# Mutating a nanobody against the ribonuclease P protein component

The site on the ribonuclease P protein component posed a mixed chemical problem. A binder had to satisfy the backbone of a short strand, cover nonpolar side chains and accommodate a loop bearing two aspartates, all with one surface. Every structure and binding effect described here was computed, and none was measured.

Target sequence: MTPPETPTSGTATQGTESPAVSVCLDVMKKRSDFLAAARARKQGTKAMMVQARKRRATESVDPDVIRIGYTCSKKVGNAVARNRAKRRMREVARLVLPKVGKPGWDYVLIGRRDETAVRDFVSLQGDLKYALKKLHSDG

Starting nanobody (VHH): EVQLVESGGGLVQAGGSLRLFCAASGFTDTIATDAWLRQAPGKRREWVALIRDDGTTFYADSVKDRFTISRDNAKNTVSLQMNSLKPEDTAIYFCARRLSLFSRLWGQGTQVTVSS

Modelled complex:
């Protein structure tokens, strides 16, 4: 439940006893963040390439937040094909990251030509789980 | 049932000190990652300090060496000692506790105002 956006005047007082809850997952949008992830370790799978990095303590980013980025090369196809691949990667990340993601890490999922859009969804989840297990074991 | 309540905010002159407290109640698990964040007027909320369940602490560059986060597990409180305060530290300060990998419980916040 999000906190109230606007304080209500004194005409209708509603209790706000419920605690405010927010999400600790940010979608990466800055090119510099993508570039930093591209210089870090990566793990390929059948349907995607995964980059992962543990953020340094000197970065001004909340160490409890997980950041996730999605991209495709132009080899995946036109904008429609790329958006479809990204949608599938976002859904897989929503299911897998809560179980195996680590606070303070950046992840970038990179769609592959012909595989990301059509791979069996359970298998796609397995690909991400495998990649993260490998990438986390080197840290 | 679960809640976080901040206290200790107020008006202080530059160079002064304040200690903020965050009382956690209704939790059955004492192992937690807790944080202080702040939101200055016209700015996005930014993290300030964090203490992990294993006791490891982290600080934003802007407060490093001036602020200290600590936890009292017996009282289920987290505190933020703020020294050498600057007008730039003026903000609403929130404590937060991680509930799951992707979710964090927030308190209502306490105002800190640092006058020059």

Residues are numbered sequentially along each chain, not by an antibody scheme. In the starting model, the binder's CDR3 residues F102 and R104 and framework residue W106 made backbone hydrogen bonds to target C24, S22 and A20, respectively. Binder W47, L50 and F58 gathered around target P63, while binder R98 and R104 formed salt bridges with the acidic loop containing it. Each variant was compared with the parent sequence, meaning the best design up to that point.

## R52K and F102I

The binder was modified through R52K and F102I, and its predicted affinity for the target rose. In CDR3, F102 had lain against target L25, I66, L97 and P98. The smaller, branched isoleucine kept I66, P98 and the backbone bond to C24, and traded L25 and L97 for V23. In CDR2, R52 had only grazed target P63 and P103, and lysine made no lasting contact.

Elsewhere, binder D61 reached target S60, and binder L101 gained target K99 while leaving I66 and G101. Isoleucine may have fitted the nonpolar patch better, but neither mutation was tested alone. Both were carried forward.

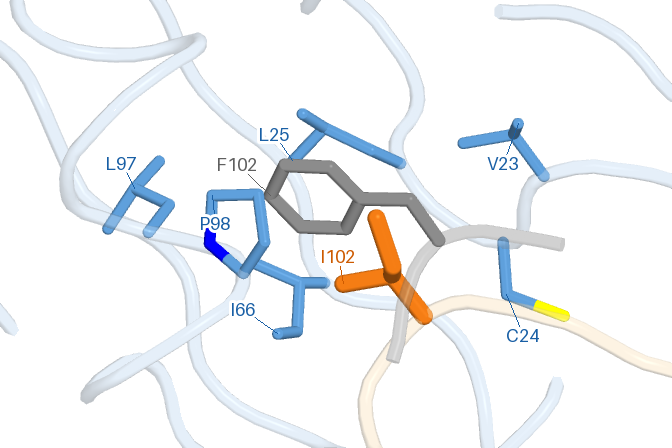
F102I beside target V23, C24, L25, I66, L97 and P98, with the old side chain in gray, the new one in orange and target residues in blue. In every panel, a dashed line is a polar contact in that particular model; the text follows the consensus of the predictions, so the two can differ.

## K52R and R104W

K52R and R104W left the binder's modelled hold on the target far looser than that of the parent sequence. Binder K52 had no stable contact, whereas R104 had paired with the backbone of target S22, rested on C24 and D64, and formed a salt bridge with D62. The variant could not be placed reliably on the target. Replacing a positive charge with a bulky, neutral ring beside the aspartates was the likelier cause, although the pair did not isolate it. Neither mutation was kept.

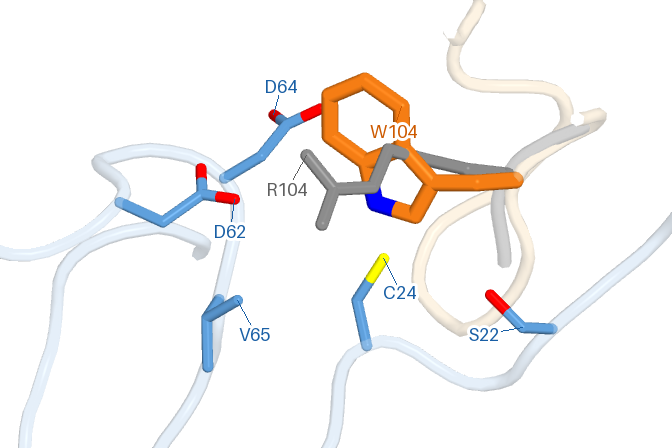
R104W laid onto the parent's pose, near target S22, C24, D62, D64 and V65.

## T57I

T57I rendered the binder less potent at binding the target, as computed. Neither threonine nor isoleucine at this CDR2 position touched the target consistently. Binder D61, in the framework, lost both its backbone hydrogen bond to target S60 and its packing there. This suggested an indirect effect, which the contacts of position 57 itself did not explain. The parent sequence was retained.

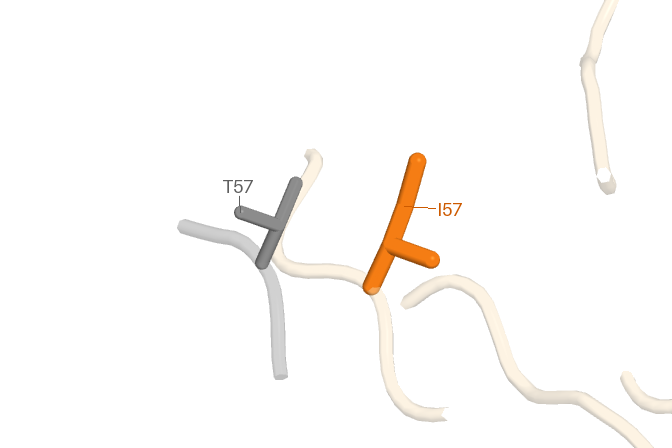
T57I, with no target residue close enough to be drawn.

## T57I and L105Y

Predicted binding after T57I and L105Y was roughly unchanged. Binder position 57 again stayed clear of the target. In CDR3, L105 had only brushed target A20 and V21, while the larger tyrosine settled against V21. Binder W47 and D61 both lost their contacts with target S60.

Because T57I alone had been unfavorable, the tyrosine may have offset its cost in this background. The pair brought no net gain and was not adopted.

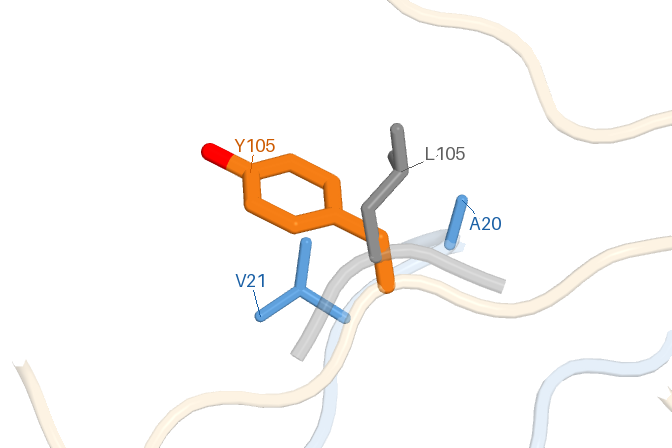
L105Y beside target A20 and V21.

## F58V

The modelled interaction between the target and the F58V variant suffered. The ring of F58, in CDR2, had covered target A57 and P63, and valine maintained neither contact. Binder W47 also came away from target S60 and V61, and binder D61 lost its hydrogen bond to S60. Aromatic rings pack well against proline, and valine probably lacked the reach or shape to substitute. The parent sequence kept F58.

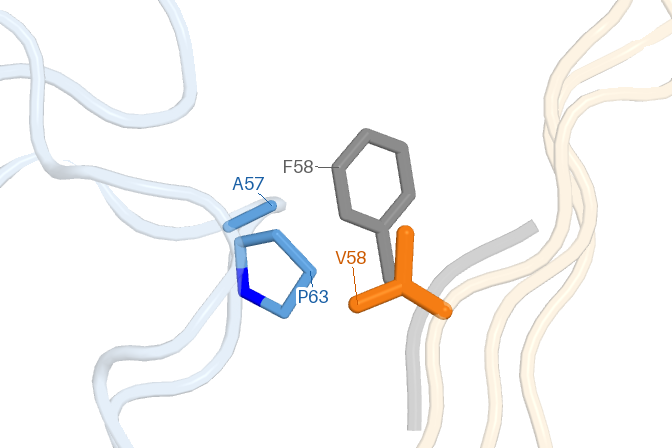
F58V beside target A57 and P63.

## R104I

The R104I variant lost much of its predicted affinity. No dependable binding arrangement emerged, so the new contacts were unknown. Isoleucine could in principle have kept the backbone bond to target S22, but it could not replace the salt bridge to target D62. This single mutation showed that the arginine side chain mattered in the model, presumably for its charge and length. It was discarded.

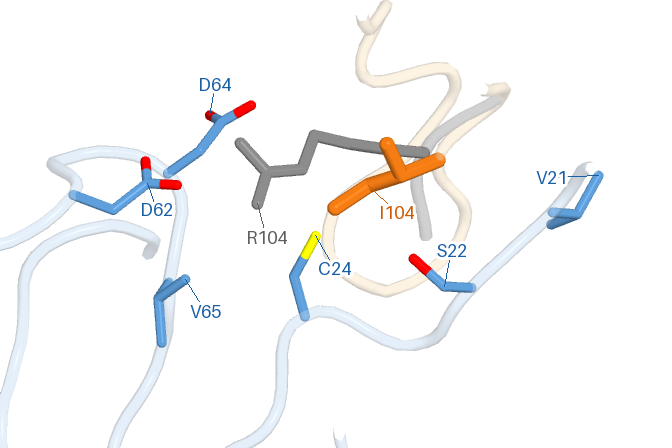
R104I laid onto the parent's pose, near target V21, S22, C24, D62, D64 and V65.

## S100G

With S100G as its only modification, the binder's computed affinity rose. Neither residue at this CDR3 position made a persistent contact, so the contacts did not account for the gain. Glycine permits backbone angles that serine disfavors, and it may have eased the loop's approach to the target strand. S100G joined the parent sequence.

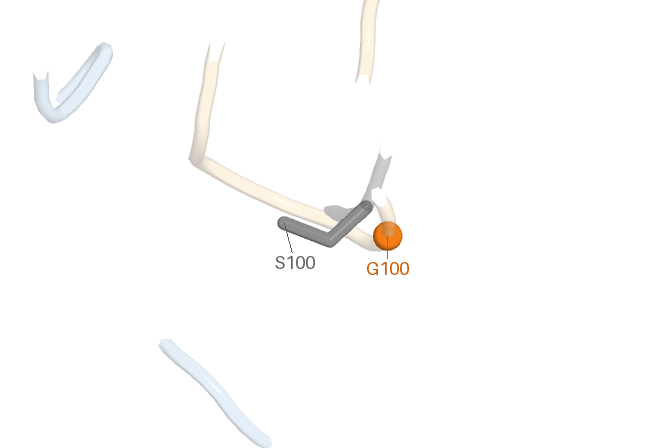
S100G, with no target residue near enough to appear.

## I102H and R104Y

I102H and R104Y left the predicted hold on the target far looser. In the parent sequence, binder I102 had nestled against target V23, I66 and P98, and binder R104 now formed salt bridges with both target D62 and D64. The variant had no reliable position on the target.

Histidine would bring polar atoms into a nonpolar patch, and tyrosine would remove the charge facing the aspartates. Either could have contributed, and neither was carried forward.

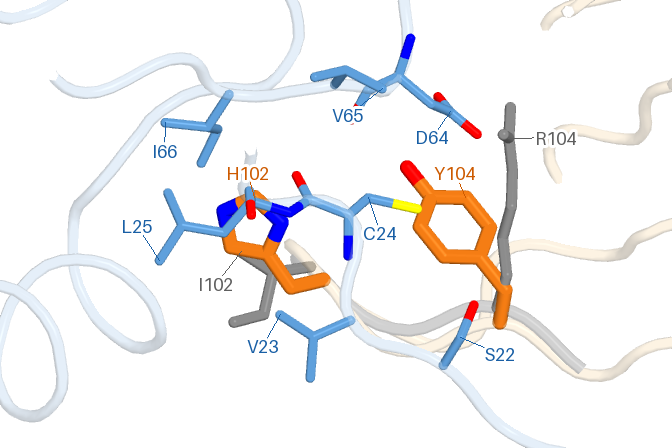
R104Y and I102H laid onto the parent's pose, near target S22, V23, C24, L25, D64, V65 and I66.

## T33S and D53G

T33S and D53G rendered the binder more potent at binding the target in the prediction. In CDR1, T33 had scarcely reached target D64, whereas serine formed a hydrogen bond to it. Without threonine's methyl group, the hydroxyl may have turned more freely toward the carboxylate.

Binder position 53, in CDR2, had no regular contact before or after, although removing a negative charge could have helped against an acidic loop. The credit could not be divided, and both mutations entered the parent sequence.

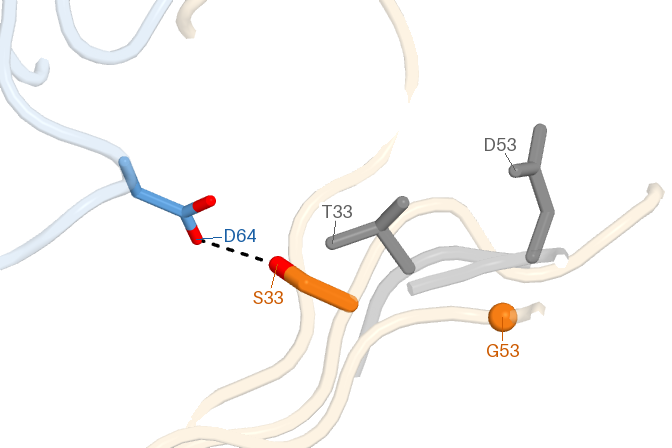
T33S and D53G, shown with target D64.

## R104Y

Computed binding after R104Y was greatly reduced. Binder R104 had engaged target S22, C24, D62 and D64, and with tyrosine the complex could not be modelled with confidence. The mutation was therefore damaging even without I102H. A phenolic hydroxyl can donate a hydrogen bond, but it was apparently no substitute for a cation shared between two carboxylates. Arginine stayed.

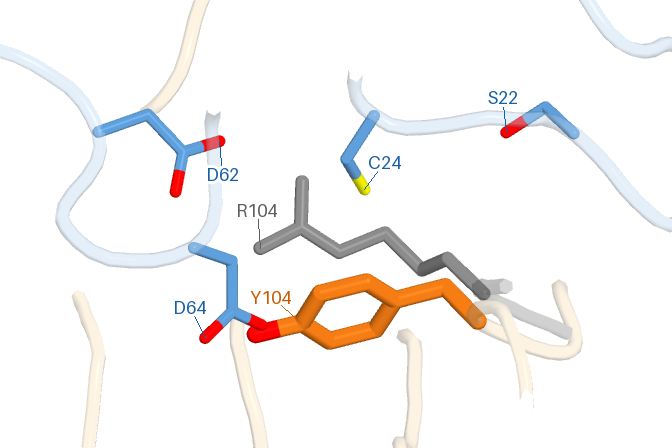
R104Y laid onto the parent's pose, near target S22, C24, D62 and D64.

## L50F and S103E

The predicted interaction suffered in the variant carrying L50F and S103E. In CDR2, phenylalanine lay against target P63 and D64, as leucine had. In CDR3, S103 had lightly touched target V21 and S22, and glutamate packed against V21.

These contacts showed no obvious defect. The ring may have been too bulky, or the added negative charge may have been unwelcome near the acidic loop. Both mutations were dropped.

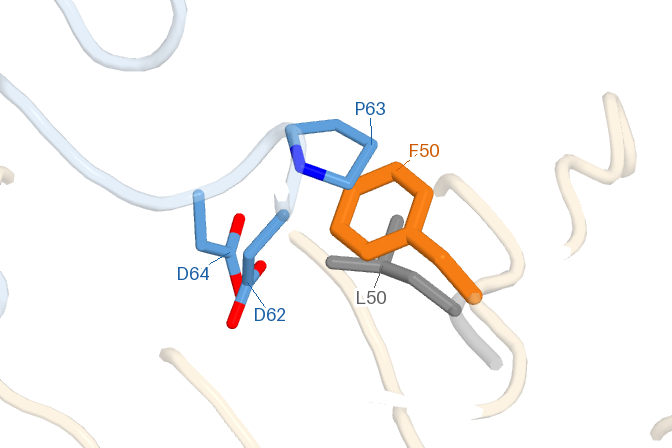
L50F beside target D62, P63 and D64.

## R98M and S103F

The variant with R98M and S103F lost a large part of its expected affinity. Binder R98, in CDR3, had leaned on target D64 and P103 and formed a salt bridge with D64, while binder S103 had made only glancing contact. The variant yielded no trustworthy complex.

Methionine keeps much of arginine's length but none of its charge, which could explain the loss. Crowding of the target strand by phenylalanine was also possible. The parent sequence stood.

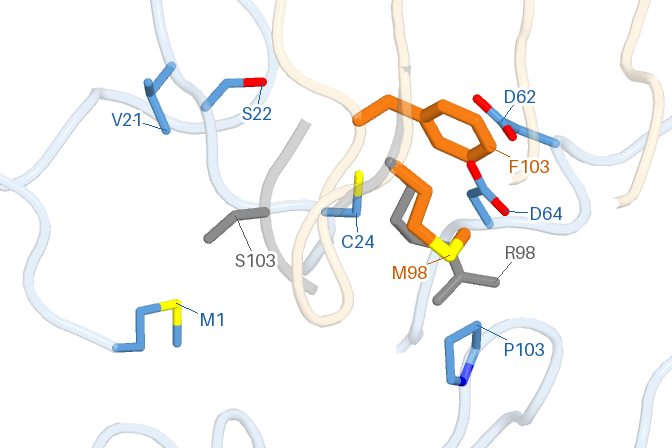
S103F and R98M laid onto the parent's pose, with target residues including V21, S22, C24, D62, D64 and P103.

## L50F and L105Y

When the binder was modified through L50F and L105Y, its modelled affinity fell steeply. Binder F50 again met target P63 and D64. Binder L105 had by now been resting on target P19 and V21, and tyrosine retained only V21. In addition, binder F58 lost target P63, and binder D61 lost its hydrogen bond and packing with target S60.

The two larger side chains may have displaced the binder from this loop. Both variants containing L50F fared poorly, which cast suspicion on it without isolating it. Neither mutation was retained.

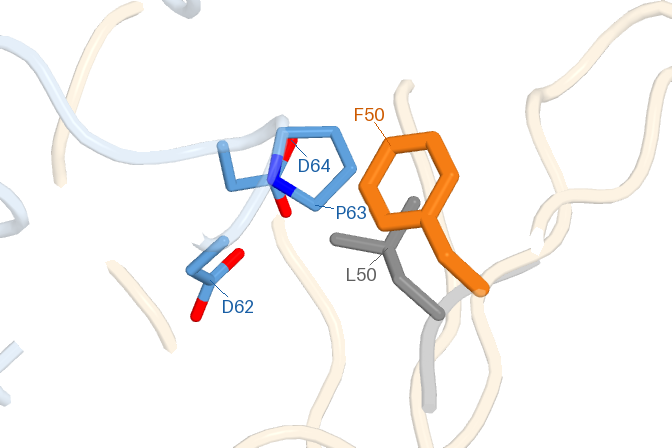
L50F in this variant, with target D62, P63 and D64.

## R98P and R104N

R98P and R104N left the computed hold on the target far looser. Together they removed both binder arginines that had formed salt bridges with the target's D62 and D64 loop, and no credible placement was found. Asparagine is short and neutral, and proline could also have distorted the base of CDR3. The pair was rejected.

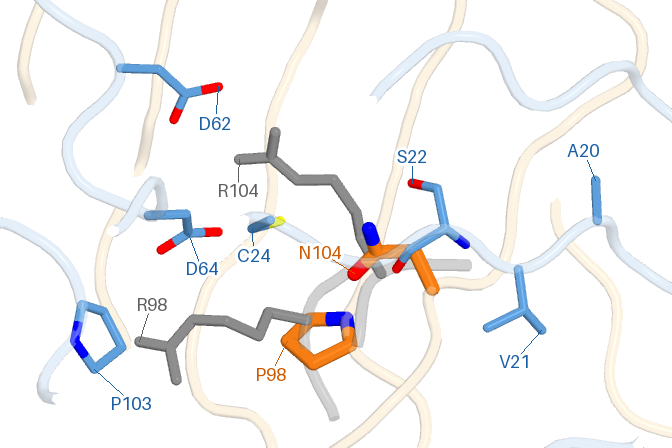
R104N and R98P laid onto the parent's pose, near target A20, V21, S22, C24, D62, D64 and P103.

## F58Y and R104L

F58Y and R104L rendered the binder far less potent at binding the target, by prediction. The bound arrangement was too uncertain to show whether tyrosine preserved the contacts of binder F58 with target A57 and P63. Leucine could not supply the salt bridges of binder R104, and the other replacements at that position made this the probable cause. The variant said little about F58Y and was set aside.

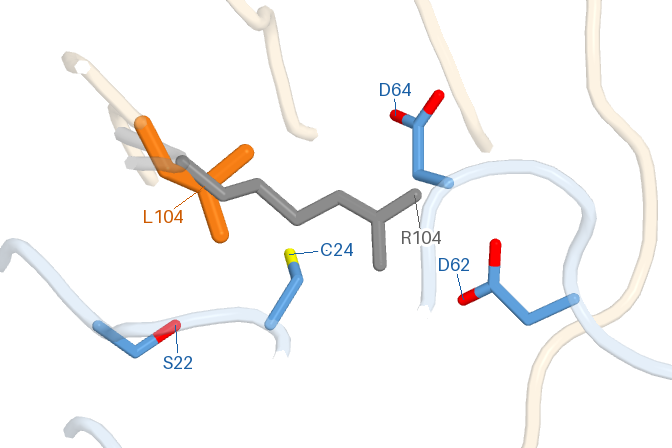
R104L laid onto the parent's pose, near target S22, C24, D62 and D64.

## F58P and L101G

The variant with F58P and L101G approximately kept its predicted affinity. Proline at binder position 58 gave up target A57 but still touched P63. In CDR3, glycine lost the contact that L101 had made with target K99, and binder W106 ceased to pack against target S22.

The contrast with F58V suggested that covering target P63 mattered more than having an aromatic ring, although L101G could have masked a cost. The parent sequence was not replaced.

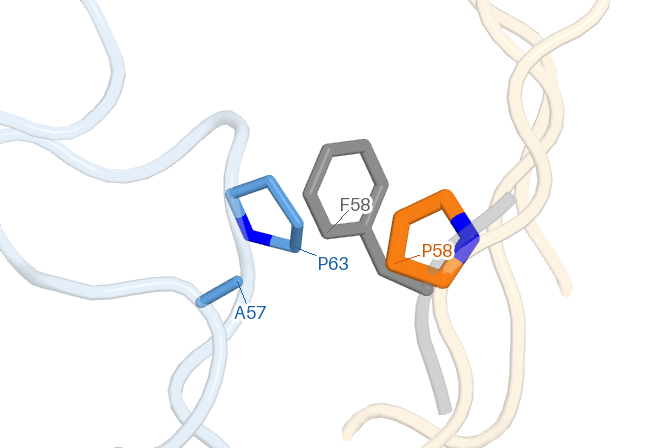
F58P beside target A57 and P63.

## The design with T33S, R52K, D53G, S100G and F102I

The best design overall carried these five mutations. It was predicted to bind far better than the starting nanobody, with moderate confidence in the modelled interface.

Final sequence: EVQLVESGGGLVQAGGSLRLFCAASGFTDTIASDAWLRQAPGKRREWVALIKGDGTTFYADSVKDRFTISRDNAKNTVSLQMNSLKPEDTAIYFCARRLGLISRLWGQGTQVTVSS

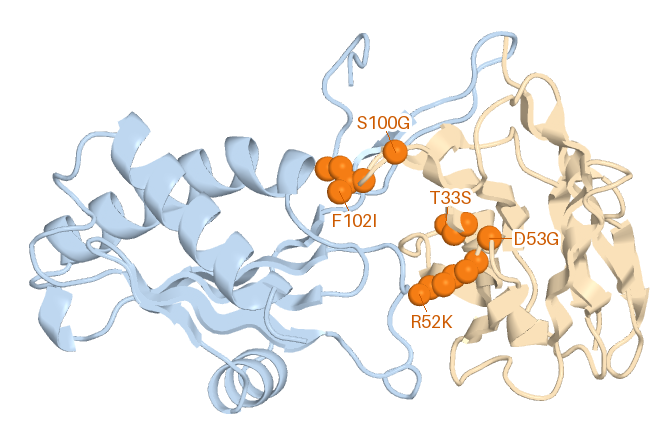
The final complex, with the target in pale blue, the binder in pale orange and side chains that differ from the start as orange spheres.

The predictions favored a binder that paired its backbone with target A20, S22 and C24 through W106, R104 and I102, and that met the acidic loop with positive charge. Arginine at binder position 104 had the strongest support, since every variant replacing it fared far worse. Binder R98 and the small hydroxyl side chain of S33 also engaged target D64, although both positions were changed only in pairs.

Around these polar contacts, the favored binder placed a compact nonpolar side chain at position 102 against target V23, I66 and P98, and enclosed target P63 with W47, L50 and F58. Glycine was preferred to serine at binder position 100, despite making no steady contact.

The predictions argued most clearly against neutral replacements for binder R104, and also against F58V and against T57I on its own. On the weaker evidence of paired mutations, they discouraged removing the charge at binder position 98 or enlarging L50 to phenylalanine.